Client: What is the target, and where is the site?

Consultant: It is a DUF357 domain-containing protein, possibly just one domain of it. The site is mostly helical, mixing acidic, polar and aromatic side chains.

Client: The binder is an antibody Fv, numbered sequentially along each chain.

The target sequence is: MIRRREENRSKPAKTMNPDGGLEGDLRAETLKWQKRAEDLFSSASGDEHFLENISAYLSDSNYFLEKGDLIRAFEAVVWAWAWMEIGLEIKCLKKKG

The starting design is: VH: QVQLLQSGAELVRPGASVTLSCKASGYTSTFYVIHWVKQTPVRGLDWIGAFDSFQGKAASNQKVKGRAILTADKSSSTAYMELRSLTSEDSAVYYCTRRFHFLSEPVWGTGTTVTVSS VL: DVLMTQTPLSLPVSLGGQASISCRSSQSLLDINLLTYREWYLQKPGQSPKLLIYKVSNRASGVPDRFSGSGSGTDFTLKISRVETEDLGVYYCFQRLSKPRTFGGGTKLEIK

Modelled complex:
Amino acid sequence: MIRRREENRSKPAKTMNPDGGLEGDLRAETLKWQKRAEDLFSSASGDEHFLENISAYLSDSNYFLEKGDLIRAFEAVVWAWAWMEIGLEIKCLKKKG
Amino acid sequence: QVQLLQSGAELVRPGASVTLSCKASGYTSTFYVIHWVKQTPVRGLDWIGAFDSFQGKAASNQKVKGRAILTADKSSSTAYMELRSLTSEDSAVYYCTRRFHFLSEPVWGTGTTVTVSS
Amino acid sequence: DVLMTQTPLSLPVSLGGQASISCRSSQSLLDINLLTYREWYLQKPGQSPKLLIYKVSNRASGVPDRFSGSGSGTDFTLKISRVETEDLGVYYCFQRLSKPRTFGGGTKLEIK
Repeated sequence: MIRRREENRSKPAKTMNPDGGLEGDLRAETLKWQKRAEDLFSSASGDEHFLENISAYLSDSNYFLEKGDLIRAFEAVVWAWAWMEIGLEIKCLKKKG
Repeated sequence: QVQLLQSGAELVRPGASVTLSCKASGYTSTFYVIHWVKQTPVRGLDWIGAFDSFQGKAASNQKVKGRAILTADKSSSTAYMELRSLTSEDSAVYYCTRRFHFLSEPVWGTGTTVTVSS
Repeated sequence: DVLMTQTPLSLPVSLGGQASISCRSSQSLLDINLLTYREWYLQKPGQSPKLLIYKVSNRASGVPDRFSGSGSGTDFTLKISRVETEDLGVYYCFQRLSKPRTFGGGTKLEIK
């Protein structure tokens, strides 16, 4: 059903290749970590302030991704992950099961 | 820019149920906690509860224990509160609200007036 | 539940005057992380509430510096210098550290 367009030319555009190279890698890495962070967060419980703050960082990441700000999108999901890892380490959070 | 748009006014009889909606616009919201707040002229603002859309879990104030069902539909970016077994004390304006970390402040919905009359 | 007692309930002021609103919680609102999640909201007639102050003393975006918050433990204060007509409405204090989250009863700011 989904048809790949003929945009895969023999020579990439000099000024942009939005889905390739460093930009494409950053977008892919952001999506990967959003998924991982979402999965871990869905199994976390504990301090409500940590949980709400983590949720806000994940929401920020999605917002920046939608706006095309890949740097802030990735930064935000890294912060969400850091809050989860720190929360688990200091036992403000715990994993379910 | 980001707005929470709430459903229109409701007129209901005691004992009935009502479902209020809260739709985010301005971006696709996927992972957030939505809070619900009740307002009456006499009592002012009262926190009702929250729904965590990441975990699929709700928490509610003991005042509405068992009567408030909080949910969300990620695909439509809409949160819902069903309030059951209504009495005249449930007549109020109901707000939804959420935080964005990058805004440093909550966004509040437009409010839904519920009138319970016999 | 943490009771949030606001005083006064009604506060008439002259334009350009000063206003002070007090909020006392029935319990200290400190946790092991020493976080204090005390906030002040203004609700103007016909509008949704808007955040003025978060974490006791930090002004929200776009809030003029004539608004200031202070306090610790159980006692918190909002001060407004040089009151303007756009400041009229009902002010609520709020805590979101302890469940259930609770608001004060509100203070209506009026021009006398």

Consultant: The structures and binding effects are plausible, but all are computed, not measured.

Client: The first trial makes heavy-chain R98Y and F102Y in CDR-H3. Arg98 hydrogen-bonds to target Ser59, while Phe102 has no steady partner.

Consultant: It ranks lower. The variant cannot be placed reliably, so its contacts are unknown. Losing arginine's flexible hydrogen-bond donor may matter.

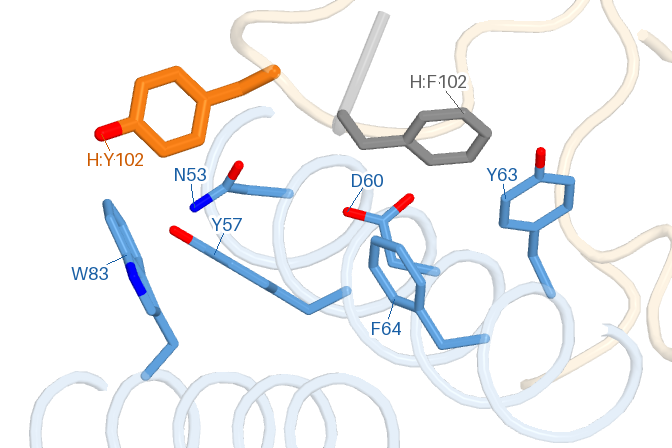
Heavy-chain F102Y is overlaid on the earlier pose, with the old side chain gray, the new one orange, and target residues including Tyr57, Asp60 and Phe64 blue. Dashes in these pictures mark polar contacts in a single prediction; some don't hold up in repeat predictions, and the text doesn't count them.

Client: What about heavy-chain Y27G and F102M with light-chain L97F? Tyr27 bonds to target Ser59 and rests against Tyr63, Phe102 is free, and Leu97's backbone bonds to target His49.

Consultant: Predicted affinity falls, and the pose is uncertain. Glycine offers neither tyrosine's ring nor its hydroxyl, a possible cost.

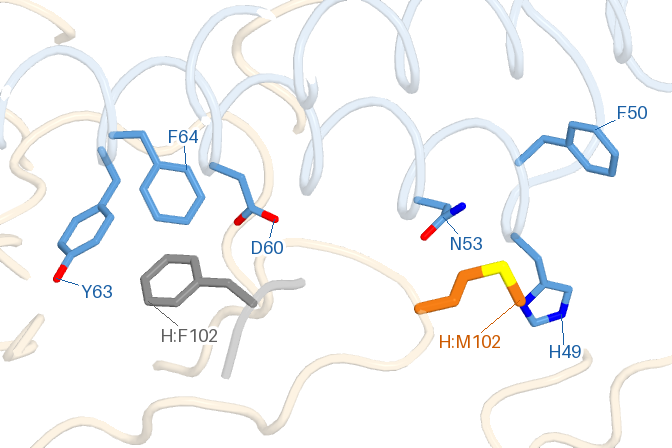
Heavy-chain F102M is overlaid on the earlier pose near target Asp60, Tyr63 and Phe64.

Client: Next come heavy-chain F31Y, H35A and R98W. The old residues meet target Glu38, Glu52 and Ser59 respectively, the latter two through hydrogen bonds.

Consultant: This is predicted to bind worse, with no dependable geometry. Alanine cannot replace histidine's bond, though any of the edits could be responsible.

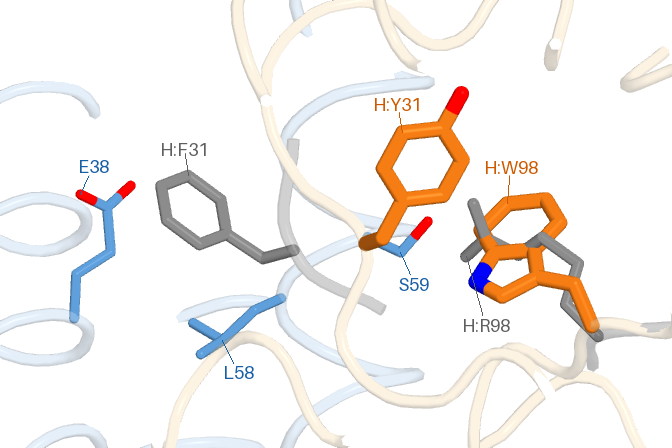
Heavy-chain F31Y and R98W are superimposed on the earlier pose beside target Glu38, Leu58 and Ser59.

Client: And heavy-chain D52Y with Q55W, in CDR-H2? Asp52 grazes target Phe41, and Gln55 bonds to the backbone of target Ala44.

Consultant: The pair ranks lower, and its placement is doubtful. Two large rings may be hard to accommodate here.

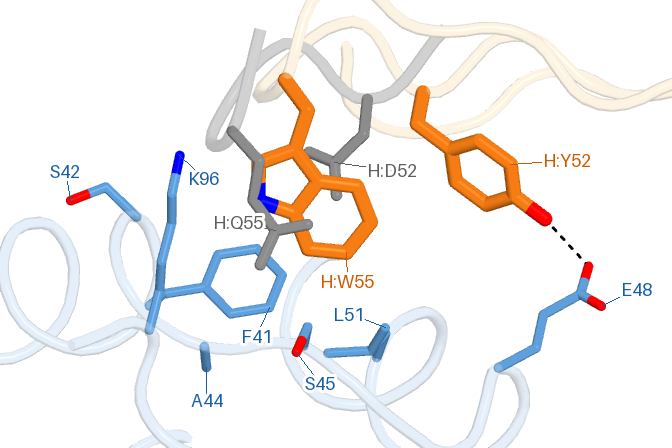
Heavy-chain Q55W and D52Y appear with target Phe41, Ala44 and Leu51.

Client: How do heavy-chain Q55N and F102L fare? Again, Gln55 bonds to target Ala44 and Phe102 lacks steady contact.

Consultant: Predicted affinity falls, without a trustworthy pose. Asparagine keeps the amide but shortens its reach, which may matter.

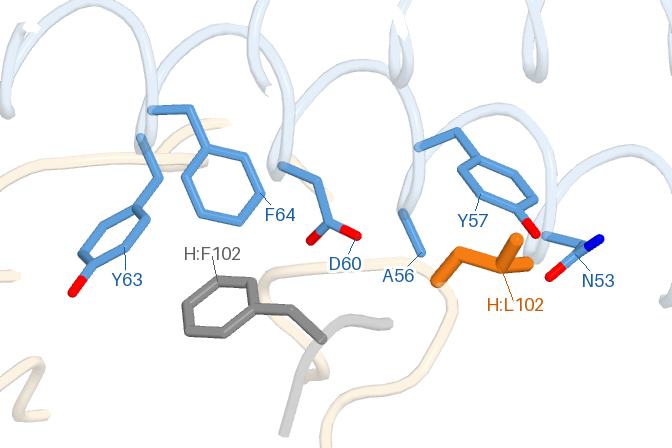
Heavy-chain F102L is set onto the earlier pose near target Tyr57, Asp60 and Phe64.

Client: Suppose heavy-chain H35K and R98Y replace the residues bonding to target Glu52 and Ser59?

Consultant: That ranks lower, and the arrangement is unresolved. Lysine could pair with glutamate in principle, but R98Y obscures its effect.

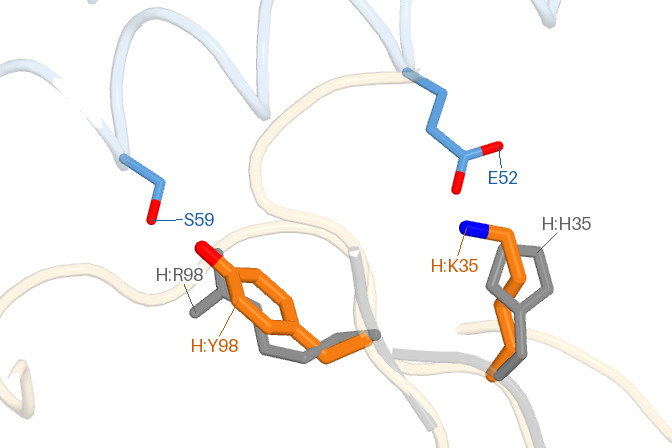
Heavy-chain H35K and R98Y are overlaid on the earlier pose with target Glu52 and Ser59.

Client: Now heavy-chain Y27D and F31L, in CDR-H1. Tyr27 meets target Ser59 and Tyr63, and Phe31 lies against Glu38.

Consultant: The variant is predicted to bind worse. Its contacts are unclear, but removing both rings plausibly sacrifices packing surface.

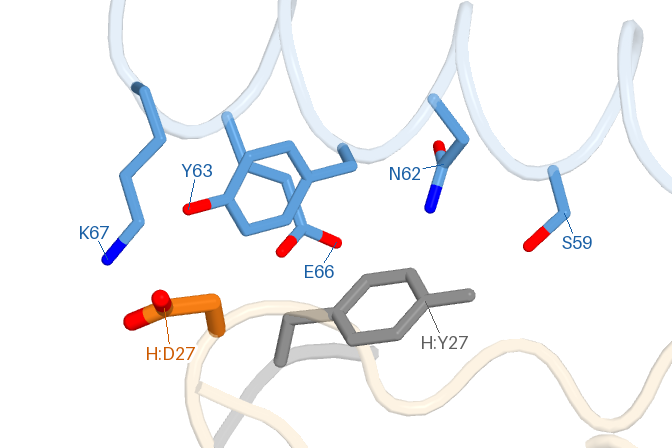
Heavy-chain Y27D is placed on the earlier pose near target Ser59, Tyr63 and Glu66.

Client: What if heavy-chain Y27D, at that same Ser59 and Tyr63 contact, accompanies light-chain Y37T? Tyr37 leans on target His49.

Consultant: Predicted affinity falls, with the pose in doubt. Neither smaller side chain is likely to match tyrosine's reach.

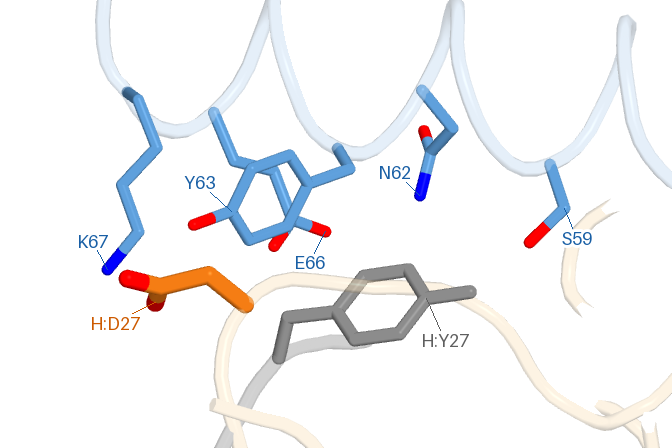
Heavy-chain Y27D is superimposed on the earlier pose beside target Asn62, Tyr63 and Glu66.

Client: Then heavy-chain T30A and light-chain Y37L? Thr30 has no steady partner, and Tyr37 contacts target His49.

Consultant: It ranks lower and cannot be positioned with confidence. Leucine may be a poor substitute for tyrosine beside that histidine, though T30A could contribute.

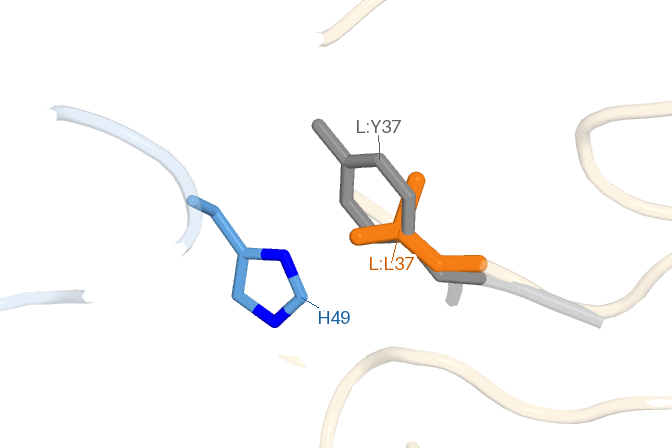
Light-chain Y37L is overlaid on the earlier pose next to target His49.

Client: Consider heavy-chain Y32L, Q55R and R98L. Tyr32 brushes target Ser55, while Gln55 and Arg98 bond to Ala44 and Ser59.

Consultant: This is predicted to bind worse, so the start remains the current lead. The pose is unreliable, but leucine cannot supply Arg98's side-chain bond, which may contribute.

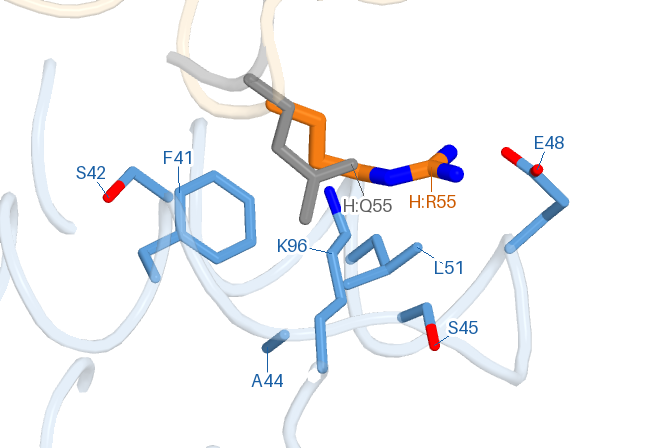
Heavy-chain Q55R is set onto the earlier pose near target Phe41, Ala44 and Glu48.

Client: What about heavy-chain D52L and F100Y? Asp52 skims target Phe41, and Phe100 lightly touches Ser59 and Asp60.

Consultant: Predicted affinity rises, and both edits enter the current lead. Leu52 nestles against target Leu51, while Tyr100 finds no steady partner. Heavy-chain Phe31 adds contacts with target Phe41 and Ser55, and heavy-chain Tyr27 bonds to Tyr63's backbone, though backbone bonds to target Glu66 and His49 disappear. Trading an acid for leucine beside a hydrophobic patch probably helps, but neither edit is tested alone.

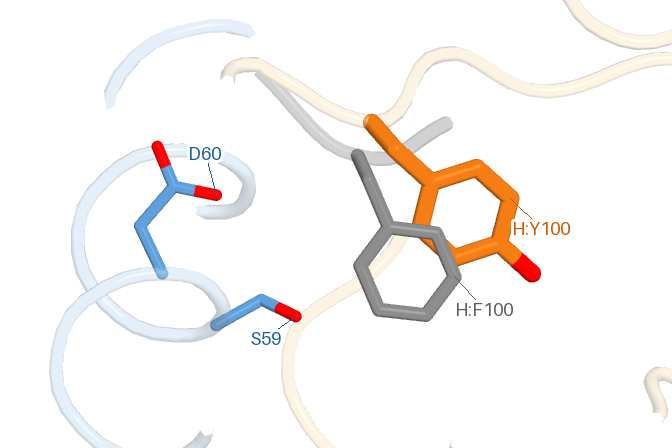
Heavy-chain F100Y is shown with target Ser59 and Asp60.

Client: Next are heavy-chain H101K and light-chain R96G. His101 lies against target Ala56 and Tyr57, and Arg96 grazes His49.

Consultant: The pair ranks higher and is carried forward. Lys101 keeps those contacts, bonds to target Asn53, and reaches Asp60 through its backbone. Neighboring Phe102 now meets target Tyr57, Glu75 and Ala76. Gly96 has no steady contact, and light-chain Tyr37 loses a bond to His49. Lysine's long stem and terminal donor may help seat CDR-H3, although glycine could share the credit.

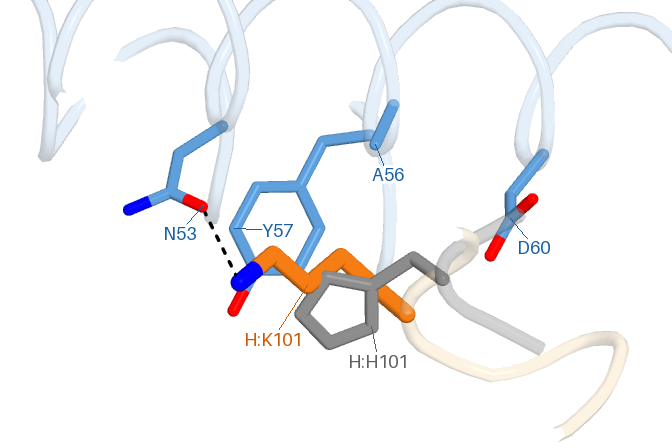
Heavy-chain H101K appears among target Asn53, Ala56, Tyr57 and Asp60.

Client: And heavy-chain V33T with light-chain D31H? Val33 rests on target Glu52, and Asp31 has no steady partner.

Consultant: Predicted affinity falls against the current lead. Thr33 keeps the Glu52 contact and His31 bonds to target Asp47, but light-chain Tyr37 loses a bond to Asn53. These contacts do not clearly explain the decline.

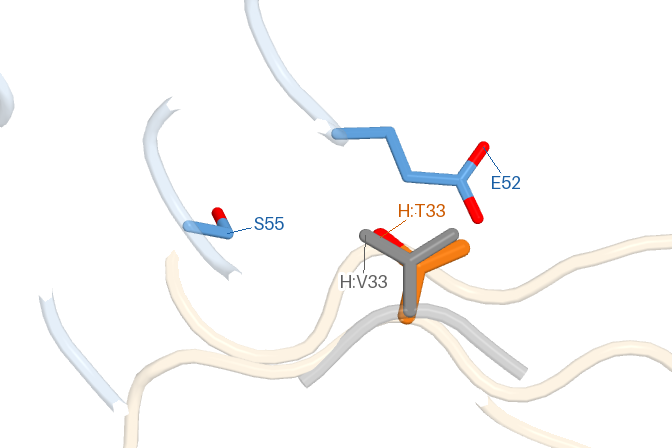
Heavy-chain V33T is shown beside target Glu52 and Ser55.

Client: How about heavy-chain F54M with light-chain R38L and L97S? Phe54 contacts target Glu38, Phe41 and Ser42, and the other two touch nothing steadily.

Consultant: This is predicted to bind better and becomes the current lead. Met54 retains Phe41 and Ser42, Leu38 stays unengaged, and Ser97 brushes target His49. Light-chain Arg101 gains a salt bridge to target Glu48, and heavy-chain Tyr27 reaches Asn62, while light-chain Tyr37 loses its Asn53 bond. Flexible methionine may let the interface settle, but the credit cannot be divided.

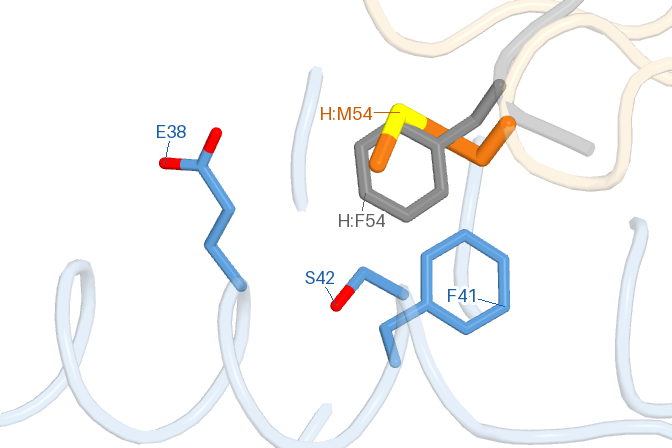
Heavy-chain F54M appears with target Glu38, Phe41 and Ser42.

Client: Now heavy-chain Y32S and R99E. Tyr32 has a backbone bond with target Ser55, and Arg99 forms a salt bridge with Glu52.

Consultant: Predicted affinity falls sharply. Ser32 bonds to target Ser59, and Glu99 touches Ala56 but puts negative charge beside Glu52. Heavy-chain His35 loses Glu52 too, and light-chain Gly96 loses a backbone bond to His49. Turning attraction into repulsion is the likely main cost.

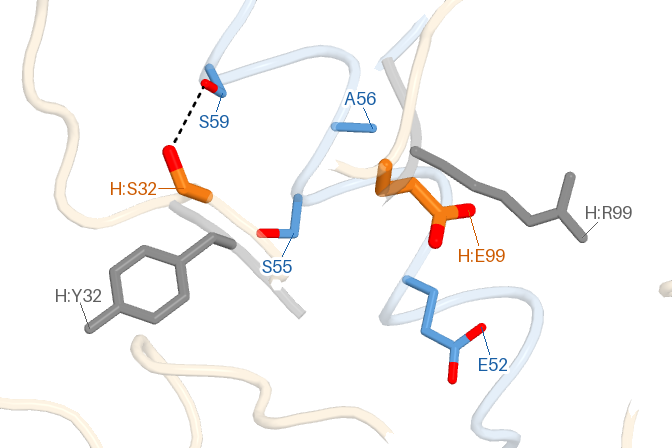
Heavy-chain Y32S and R99E are shown with target Glu52, Ser55, Ala56 and Ser59.

Client: What of heavy-chain F102L and L103M with light-chain Y37F? Phe102 contacts target Tyr57, Phe64, Glu75, Ala76 and Trp79, with a backbone bond to Asp60. Leu103 meets Tyr63 and Phe64, and Tyr37 meets His49.

Consultant: The variant ranks far lower. Leu102 keeps much of its footing but loses Glu75 and Trp79, Met103 retains only Tyr63, and Phe37 leaves His49. Light-chain Arg101's bridge to Glu48 also disappears. Poorer filling of the aromatic patch probably contributes, as may the missing tyrosine hydroxyl.

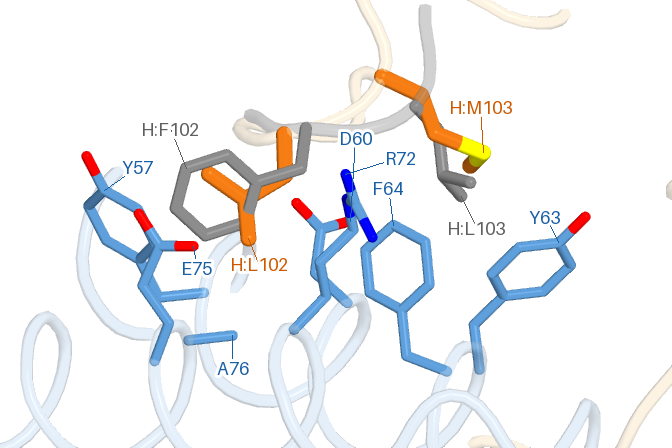
Heavy-chain F102L and L103M appear near target Tyr57, Tyr63, Phe64 and Ala76.

Client: And heavy-chain Y32S with A58T? Tyr32 has that backbone bond with target Ser55, and Ala58 has no steady contact.

Consultant: It is predicted to bind worse. Ser32 only skims Ser55 and Ser59, and Thr58 finds no partner. Heavy-chain Thr28 and Lys57 gain links to target Glu66 and Glu48, but heavy-chain Tyr27 loses Asn62. Tyr32's ring may support the loop. The milder decline also suggests that R99E drives much of the drop in the other Y32S trial.

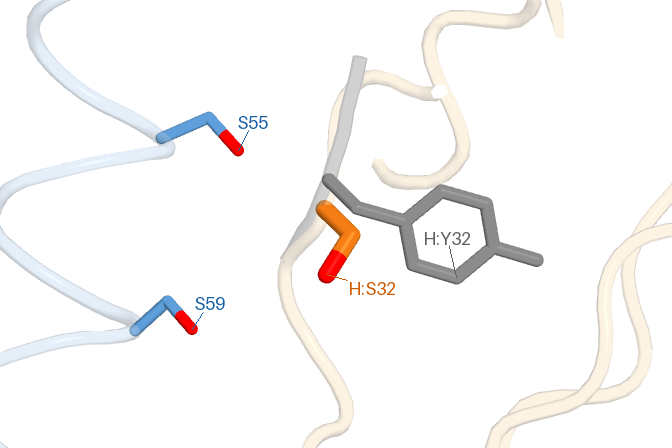
Heavy-chain Y32S is shown with target Ser55 and Ser59.

Client: Which design is best overall?

Consultant: The one carrying heavy-chain D52L, F54M, F100Y and H101K with light-chain R38L, R96G and L97S. It ranks far higher than the start, and its predicted interface is confident.

Its sequence is: VH: QVQLLQSGAELVRPGASVTLSCKASGYTSTFYVIHWVKQTPVRGLDWIGAFLSMQGKAASNQKVKGRAILTADKSSSTAYMELRSLTSEDSAVYYCTRRYKFLSEPVWGTGTTVTVSS VL: DVLMTQTPLSLPVSLGGQASISCRSSQSLLDINLLTYLEWYLQKPGQSPKLLIYKVSNRASGVPDRFSGSGSGTDFTLKISRVETEDLGVYYCFQGSSKPRTFGGGTKLEIK

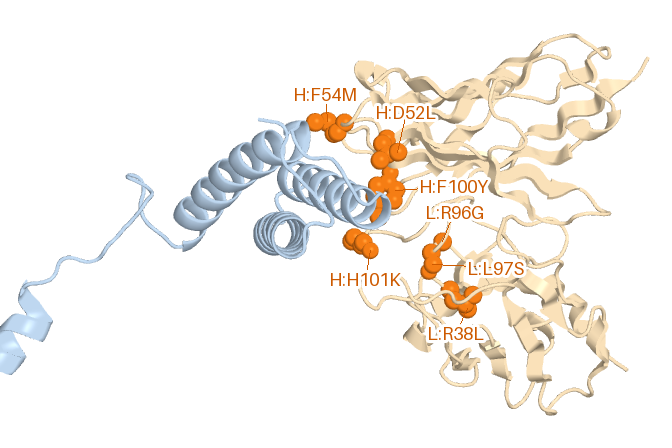
The whole final complex shows the target in pale blue, the binder in pale orange, and side chains differing from the start as orange spheres.

Client: So what does this target want from a binder?

Consultant: The predictions favor positive charge facing target Glu48 and Glu52, supplied by heavy-chain Arg99 and light-chain Lys99 and Arg101. They favor hydrogen-bonding side chains at heavy-chain His35, Arg98 and Lys101, serving target Glu52, Ser59 and Asn53 respectively.

Hydrophobic packing carries much of the rest. Heavy-chain Phe102 and Leu103 cover the patch around target Tyr57, Tyr63, Phe64 and Trp79, while heavy-chain Leu52 and Met54 meet target Leu51 and Phe41. Rings at heavy-chain Tyr27, Phe31 and Tyr32 and light-chain Tyr37 also appear worth keeping.

Because edits come in groups, these preferences remain inferences. The predictions argue most strongly against placing an acid opposite target Glu52, and against jointly trimming the contacts with the aromatic patch and His49.